Acireductone dioxygenase, here from Pseudomonas, is an enzyme of the methionine salvage pathway. The site on this target centred on a strand near its N-terminus, together with neighbouring loops, part of a helix and the acidic C-terminal tail.

Target sequence: MSYVAVYSAASPDTPNKVLTHFDDIAATLAEHGVRFERWQPSPIGQGASDAEMIAAYQMHIDALGYEAIEVVRVTGDHPQKAELRAQFLDERCYSEDEVRFFIAGQGLFSLHIGDYVYAVRCEKNDLLVIPAGIKHWFDMGENPHCVALRCFNTAQGLVPLLTGDTIARHFPGLDD

Starting design, a 70-residue minibinder: HIRVPPIEIVFGDNPDDVRKVIALMDKRLRKLGYYLAKKKLEEDDGVLVFRPVDPDRADDIVPINLTFRH

In silico complex, binder last:
């Protein structure tokens, strides 16, 4: 299920609230310029290529207006899964928007905005757009399952700007 | 832990989400030394109460208010 859990940044043990209704998730995130959308699923054949997956969502991708698209695939049999997970677990921001649409699987985006942390669980058919400069981290879980479209403009927009804050280590991950 | 305001959980129309979130909160709060002492679900709302297992912390409860949005 998709949800947003809202924490005081100083109180990582328990959230202040949890919202599971789409309208409530989208409205809460929109207060901070964060887009949360749910797209209609496109039929995609078993064993679809990256190009076939992109083509299945081409109208939505074109409406977003980013210059480049890639497919990100991480599964539980990935030999580098622990290293890949660790790359995203510490707090960072980016010079461009963080854009993810989930074709399959799930992930947890934790957004540090002011005195709050917004833990957003995304799953299949969810789009999340985190504006440039917003501090966040991502947890794909210990046994990842994620097939997602990643949208960006330049390679520089994919380079994390680590904050050096250890805040992310105190908050629940995807499997917590 | 000091007393905190109740946790507010608001659900959509999916009854599976209710079971999943209750299970998630139970798992998480058990790791923090709590157990589920009260569960009351009605048509439009509900209440959970978690109590600490440590008797020296008996007043340190975690109340959760559930709302079922239509």

None of these binders was made or tested in a lab; all structures and binding effects are predictions.

The binder's first strand ran alongside the target's, with E8 and V10 forming backbone hydrogen bonds to target N16, V18 and T20. Its first helix lay across target M1, Y3 and P15 and reached the tail. Each variant was compared with the parent, meaning the best design up to that point, and replacements always refer to binder residues.

L32E was predicted to bind far worse than the starting design. The leucine, on the first helix, had rested against target D13. Glutamate put a negative charge next to that aspartate, so repulsion was the likely cause.

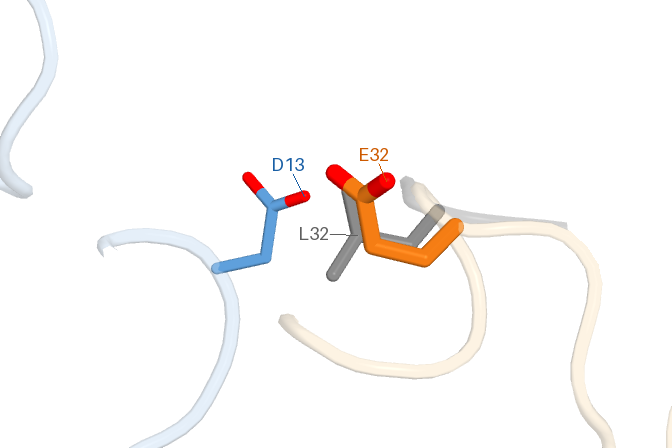
L32E beside target D13, with the old side chain in gray, the new one in orange and the target in blue. Each close-up shows one of several predicted models, with close polar atoms joined by dashes; some don't hold up in repeat predictions, and the text doesn't count them.

R28A scored below the parent. From the same helix, the arginine had hydrogen-bonded to target Y7 and the backbone of D176 while leaning on P172. Alanine kept none of this, and the binder also lost the contact from L24 to target Y3 and the salt bridge from R69 to target D23.

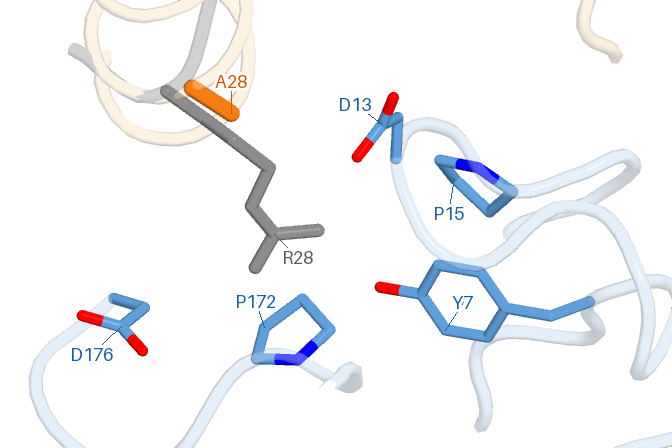
R28A with target Y7, D13, P15, P172 and D176.

For R28G, the predicted effect was strongly negative. The arginine's contacts vanished again, as did the one between L24 and target Y3. Glycine tends to destabilize helices, which may be why it cost more than alanine.

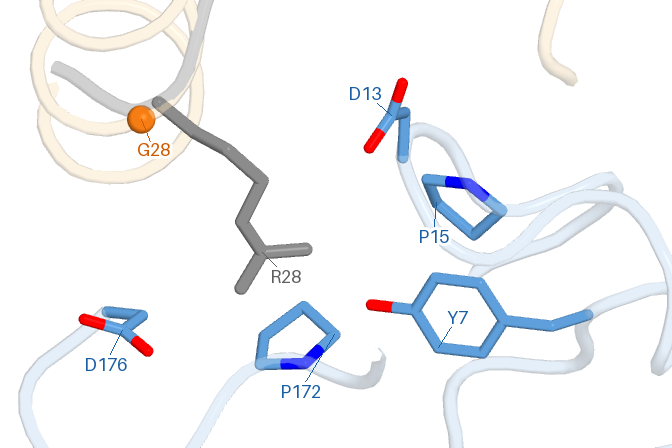
R28G with target Y7, D13, P15, P172 and D176.

H1M scored about level with the parent and was not kept. Neither residue at the binder's N-terminus made lasting contact with the target. The hydrogen bond from R28 to the backbone of target D176 dropped out, at no evident cost.

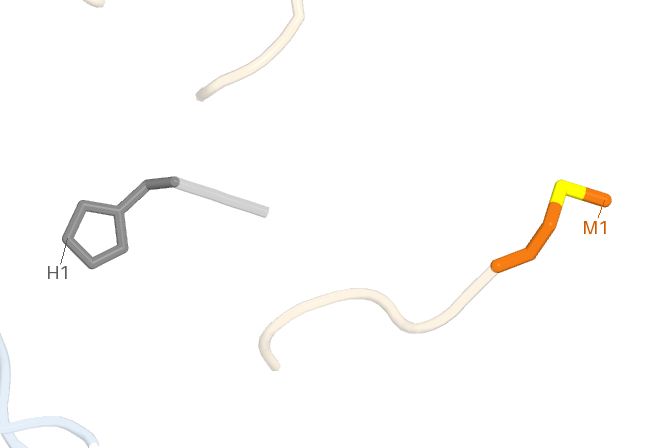
H1M, with the old binder laid onto the new pose.

L24M was predicted to bind better, and this variant became the parent. Both side chains sat on the first helix against target Y3, so no new partner explained the gain. The longer, more flexible methionine may have fitted the aromatic ring more comfortably.

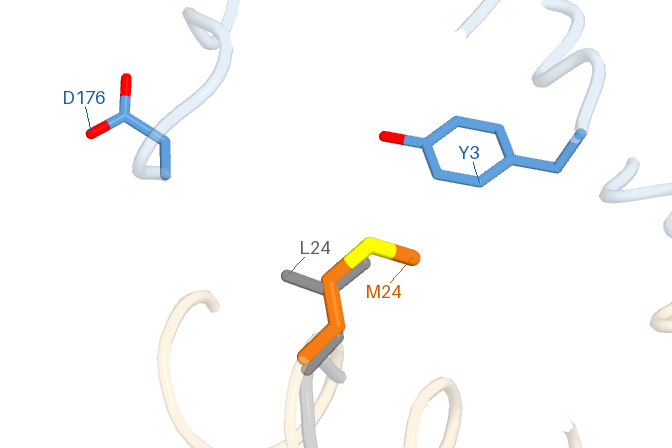
L24M with target Y3 and D176.

V10I left predicted binding essentially unchanged, and the parent stayed. Isoleucine preserved the strand's backbone hydrogen bonds to target V18 and T20 and lay against L19, just as valine had. The extra carbon appeared to add nothing.

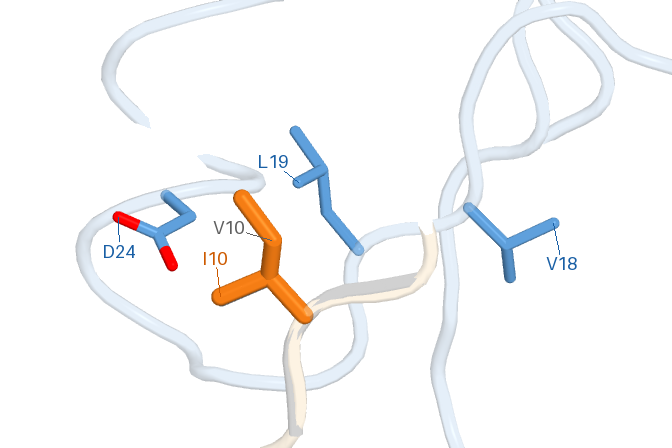
V10I with target V18, L19 and D24.

I7F was expected to hurt binding badly. On the first strand, isoleucine had nestled against target T14 and P15. Phenylalanine touched these and N16 too, but binder M25 lost its contact with P15. The ring may have been too bulky for a spot where the binder's strand and helix shared the same proline.

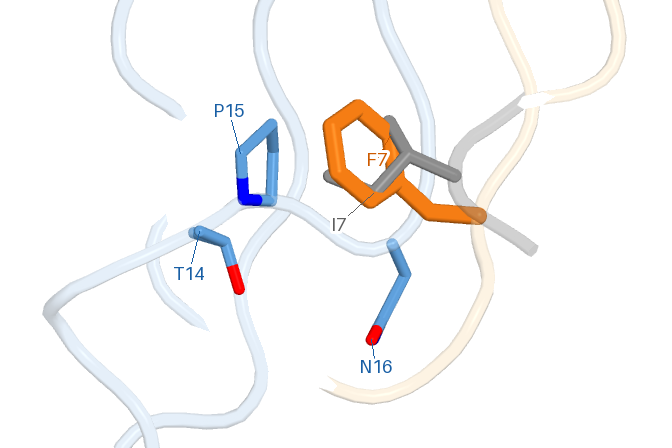
I7F with target T14, P15 and N16.

V18E, in the binder's first helix, scored far below the parent. Neither side chain had a steady partner on the target, yet K27 lost its hydrogen bond to the backbone of target D175, and R69 stopped resting against target H21 and D24. The effect was presumably indirect, perhaps because a charge here disturbed the binder's own fold.

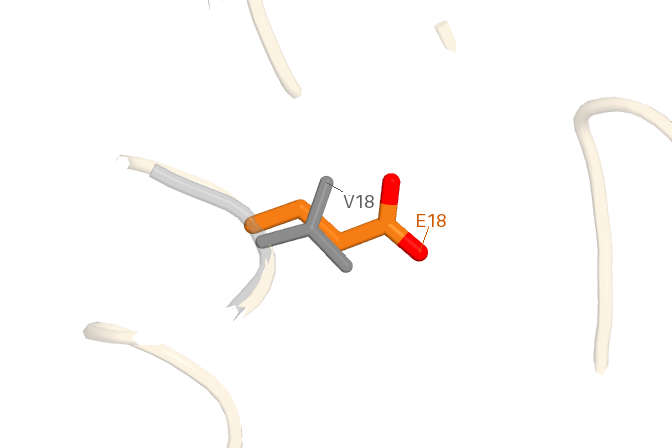
V18E on the binder.

The D17Q variant was predicted to bind much worse. Glutamine kept this helix position's contact with target M1 and even added a hydrogen bond to T20. The contacts did not explain the result, a reminder that an extra hydrogen bond need not improve a design.

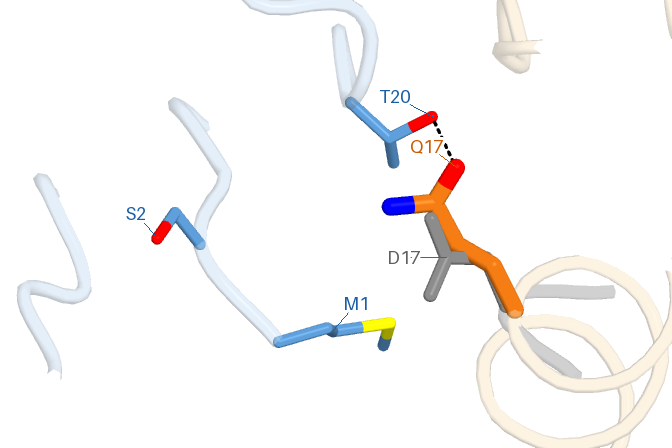
D17Q with target M1, S2 and T20.

R28E had a large negative effect on predicted binding. The hydrogen bond to target Y7 and the contact with P172 disappeared, and binder M25 came away from target P15. Glutamate still reached target D176, but now set acid against acid, probably adding repulsion to the loss of the arginine.

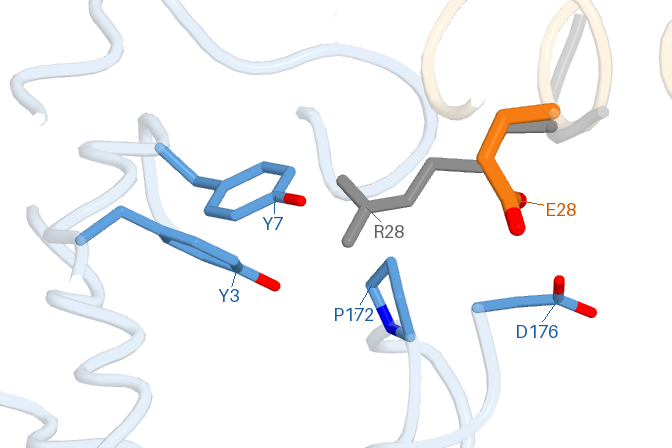
R28E with target Y3, Y7, P172 and D176.

D13P scored above the parent and was carried forward alongside L24M. This binder loop residue only grazed target H21, both before and after. Proline may have stiffened the loop following the first strand, or removing a negative charge may have suited an acidic site; the contacts did not settle the matter.

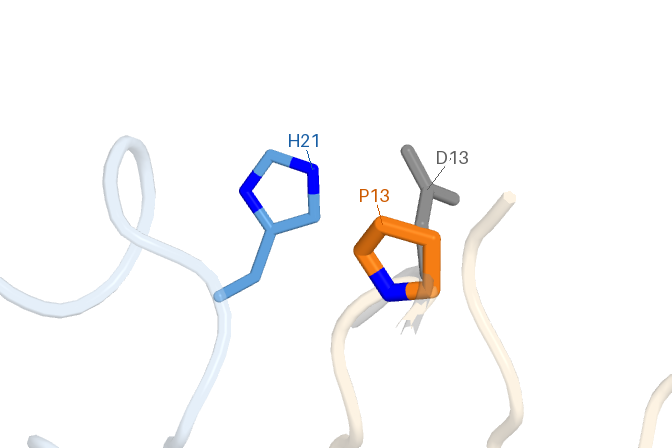
D13P beside target H21.

V10I, tried on the new parent, was neutral in its predicted effect and was again left out. The backbone pairing and the contact with target L19 were unchanged. R28 regained its hydrogen bond to the backbone of target D176, with no apparent benefit.

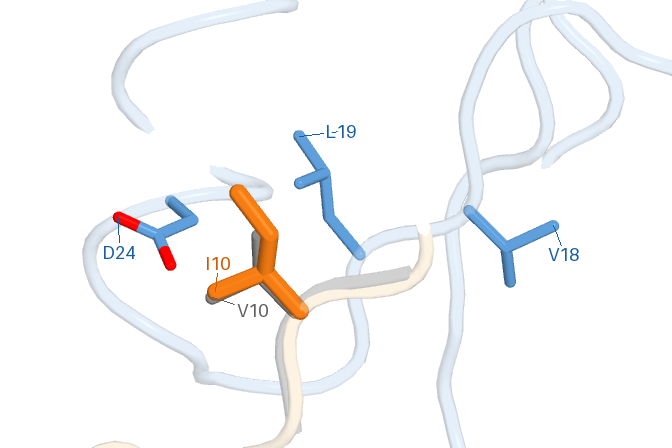
V10I with target V18, L19 and D24.

With E42G, the design scored about the same, so the parent was retained. This loop position had no stable contact with the target as either glutamate or glycine, which fitted its indifference to losing a side chain.

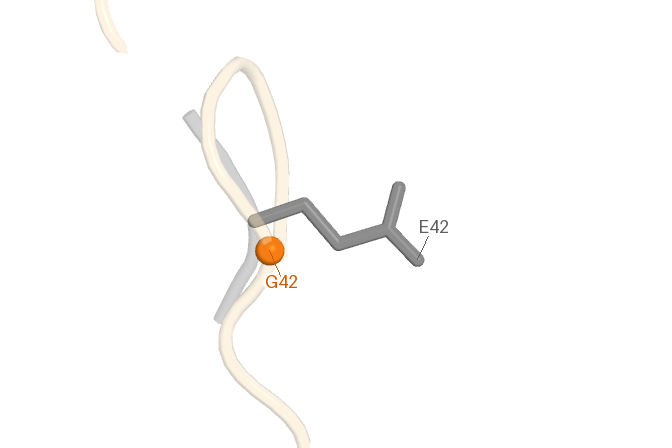
E42G on the binder.

I9G was predicted to bind far worse. The isoleucine had made a hydrophobic contact from the first strand to target V18, which glycine hardly reached. Binder F11 now touched that valine, but evidently could not compensate. Glycine's flexibility may also have loosened the paired strand.

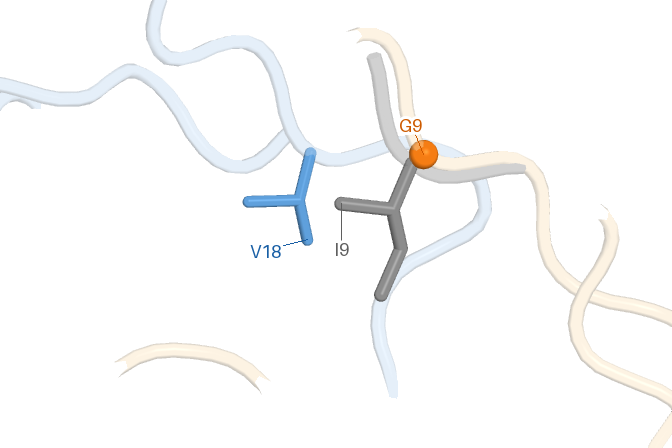
I9G beside target V18.

V10A made little difference to predicted binding and was not adopted. Alanine gave up the contact with target L19 but held the backbone hydrogen bonds to V18 and T20. Elsewhere, D17 settled against target T20 and R69 no longer leaned on target D24. Together with V10I, this suggested that position 10 contributed mainly through its backbone.

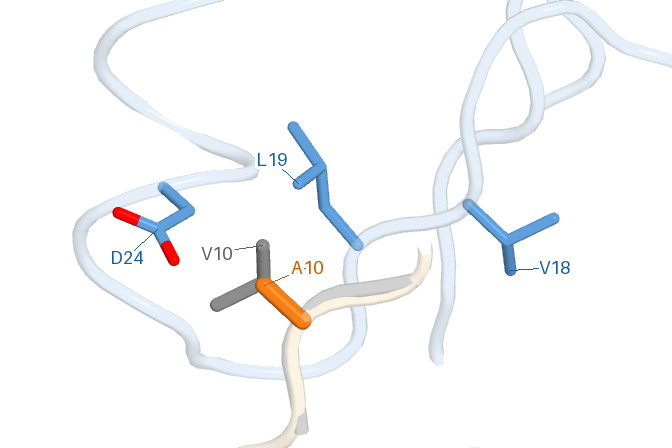
V10A with target V18, L19 and D24.

F11T was expected to help binding, and it joined L24M and D13P in the parent. Phenylalanine had simply lain against target T20, whereas threonine, a small polar residue well suited to strands, also hydrogen-bonded to it. The wider interface shifted too: V21 met target T20, R28 hydrogen-bonded to target Y3, and K31 formed a salt bridge with target D176. These gains may together have outweighed the loss of G12's backbone hydrogen bond to target T20 and of R69's close fit against target D24.

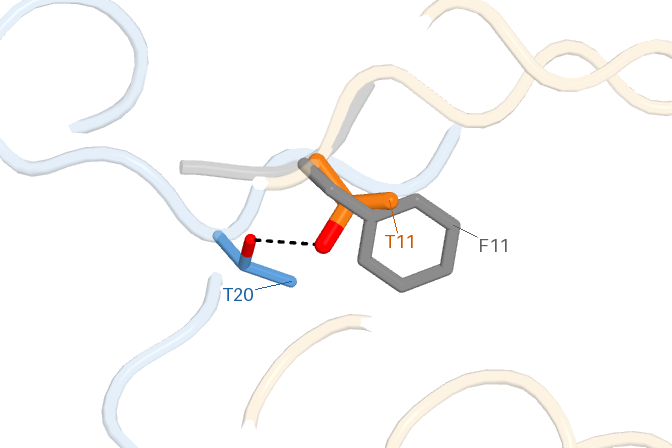
F11T beside target T20.

L32F scored far below that parent. Phenylalanine still touched target D13, and R69 gained contacts with target D23 and D24, but V21 parted from target T20. The larger ring may have nudged the helix out of place, although the contacts gave no clear reason for so large a drop.

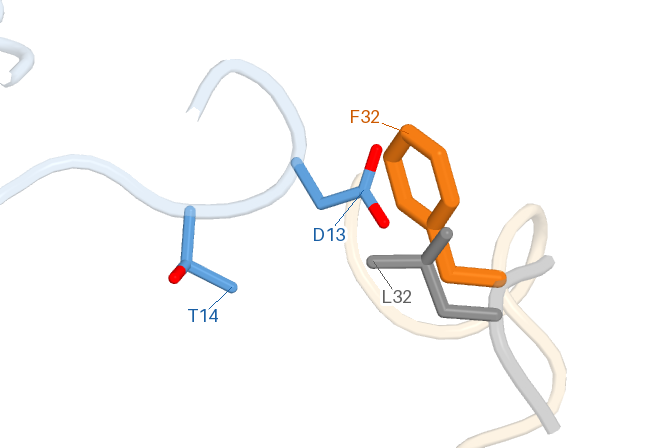
L32F with target D13 and T14.

The predicted effect of M25V was sharply negative. Methionine had stretched from the helix to target P15, while valine made no lasting contact. I9 also lost target V18, and R28 lost target Y3 and D176. New contacts from V4, M24 and R69 did not make up for this. Valine was probably too short, and its branched shape is less suited to a helix.

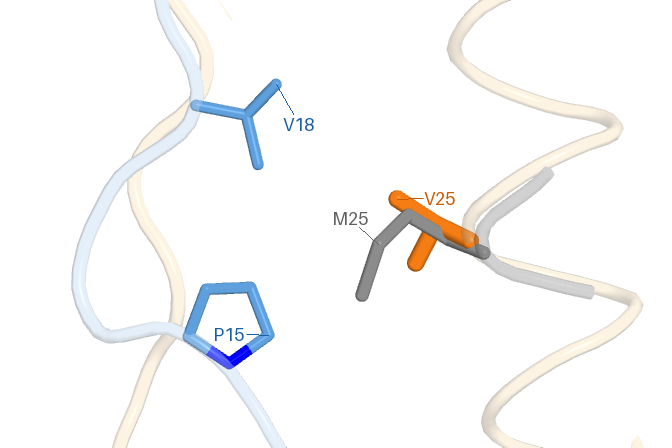
M25V with target P15 and V18.

The best design overall carried F11T+D13P+L24M. It was predicted to bind far better than the start, and its interface was modelled with confidence.

Final sequence: HIRVPPIEIVTGPNPDDVRKVIAMMDKRLRKLGYYLAKKKLEEDDGVLVFRPVDPDRADDIVPINLTFRH

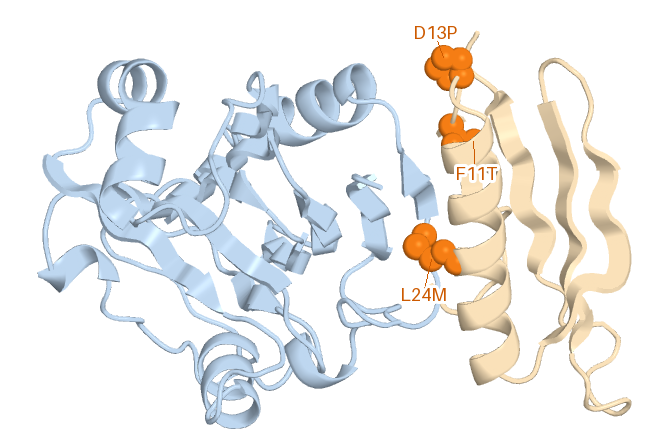
The final complex, with the target in pale blue, the binder in pale orange and the side chains that differ from the start as orange spheres.

For this target, the predictions favored a binder that paired a strand with target N16, V18 and T20 through the backbone of positions 8 and 10. The side chain at 10 could be alanine, valine or isoleucine, but its neighbours mattered more. Isoleucine was preferred at 7 against target T14 and P15 and at 9 against target V18, with a hydrogen-bonding threonine at 11 facing target T20 and proline at 13 in the following loop.

On the helix, they favored flexible methionines at 24 and 25 against target Y3 and P15, leucine at 32, and arginine at 28 to reach the target's tyrosines and acidic tail. Binder D17 and V18 were also worth keeping, for less obvious reasons. The predictions argued against acidic side chains facing target D13 or D176, phenylalanine at 7 or 32, and shorter side chains at 9, 25 or 28.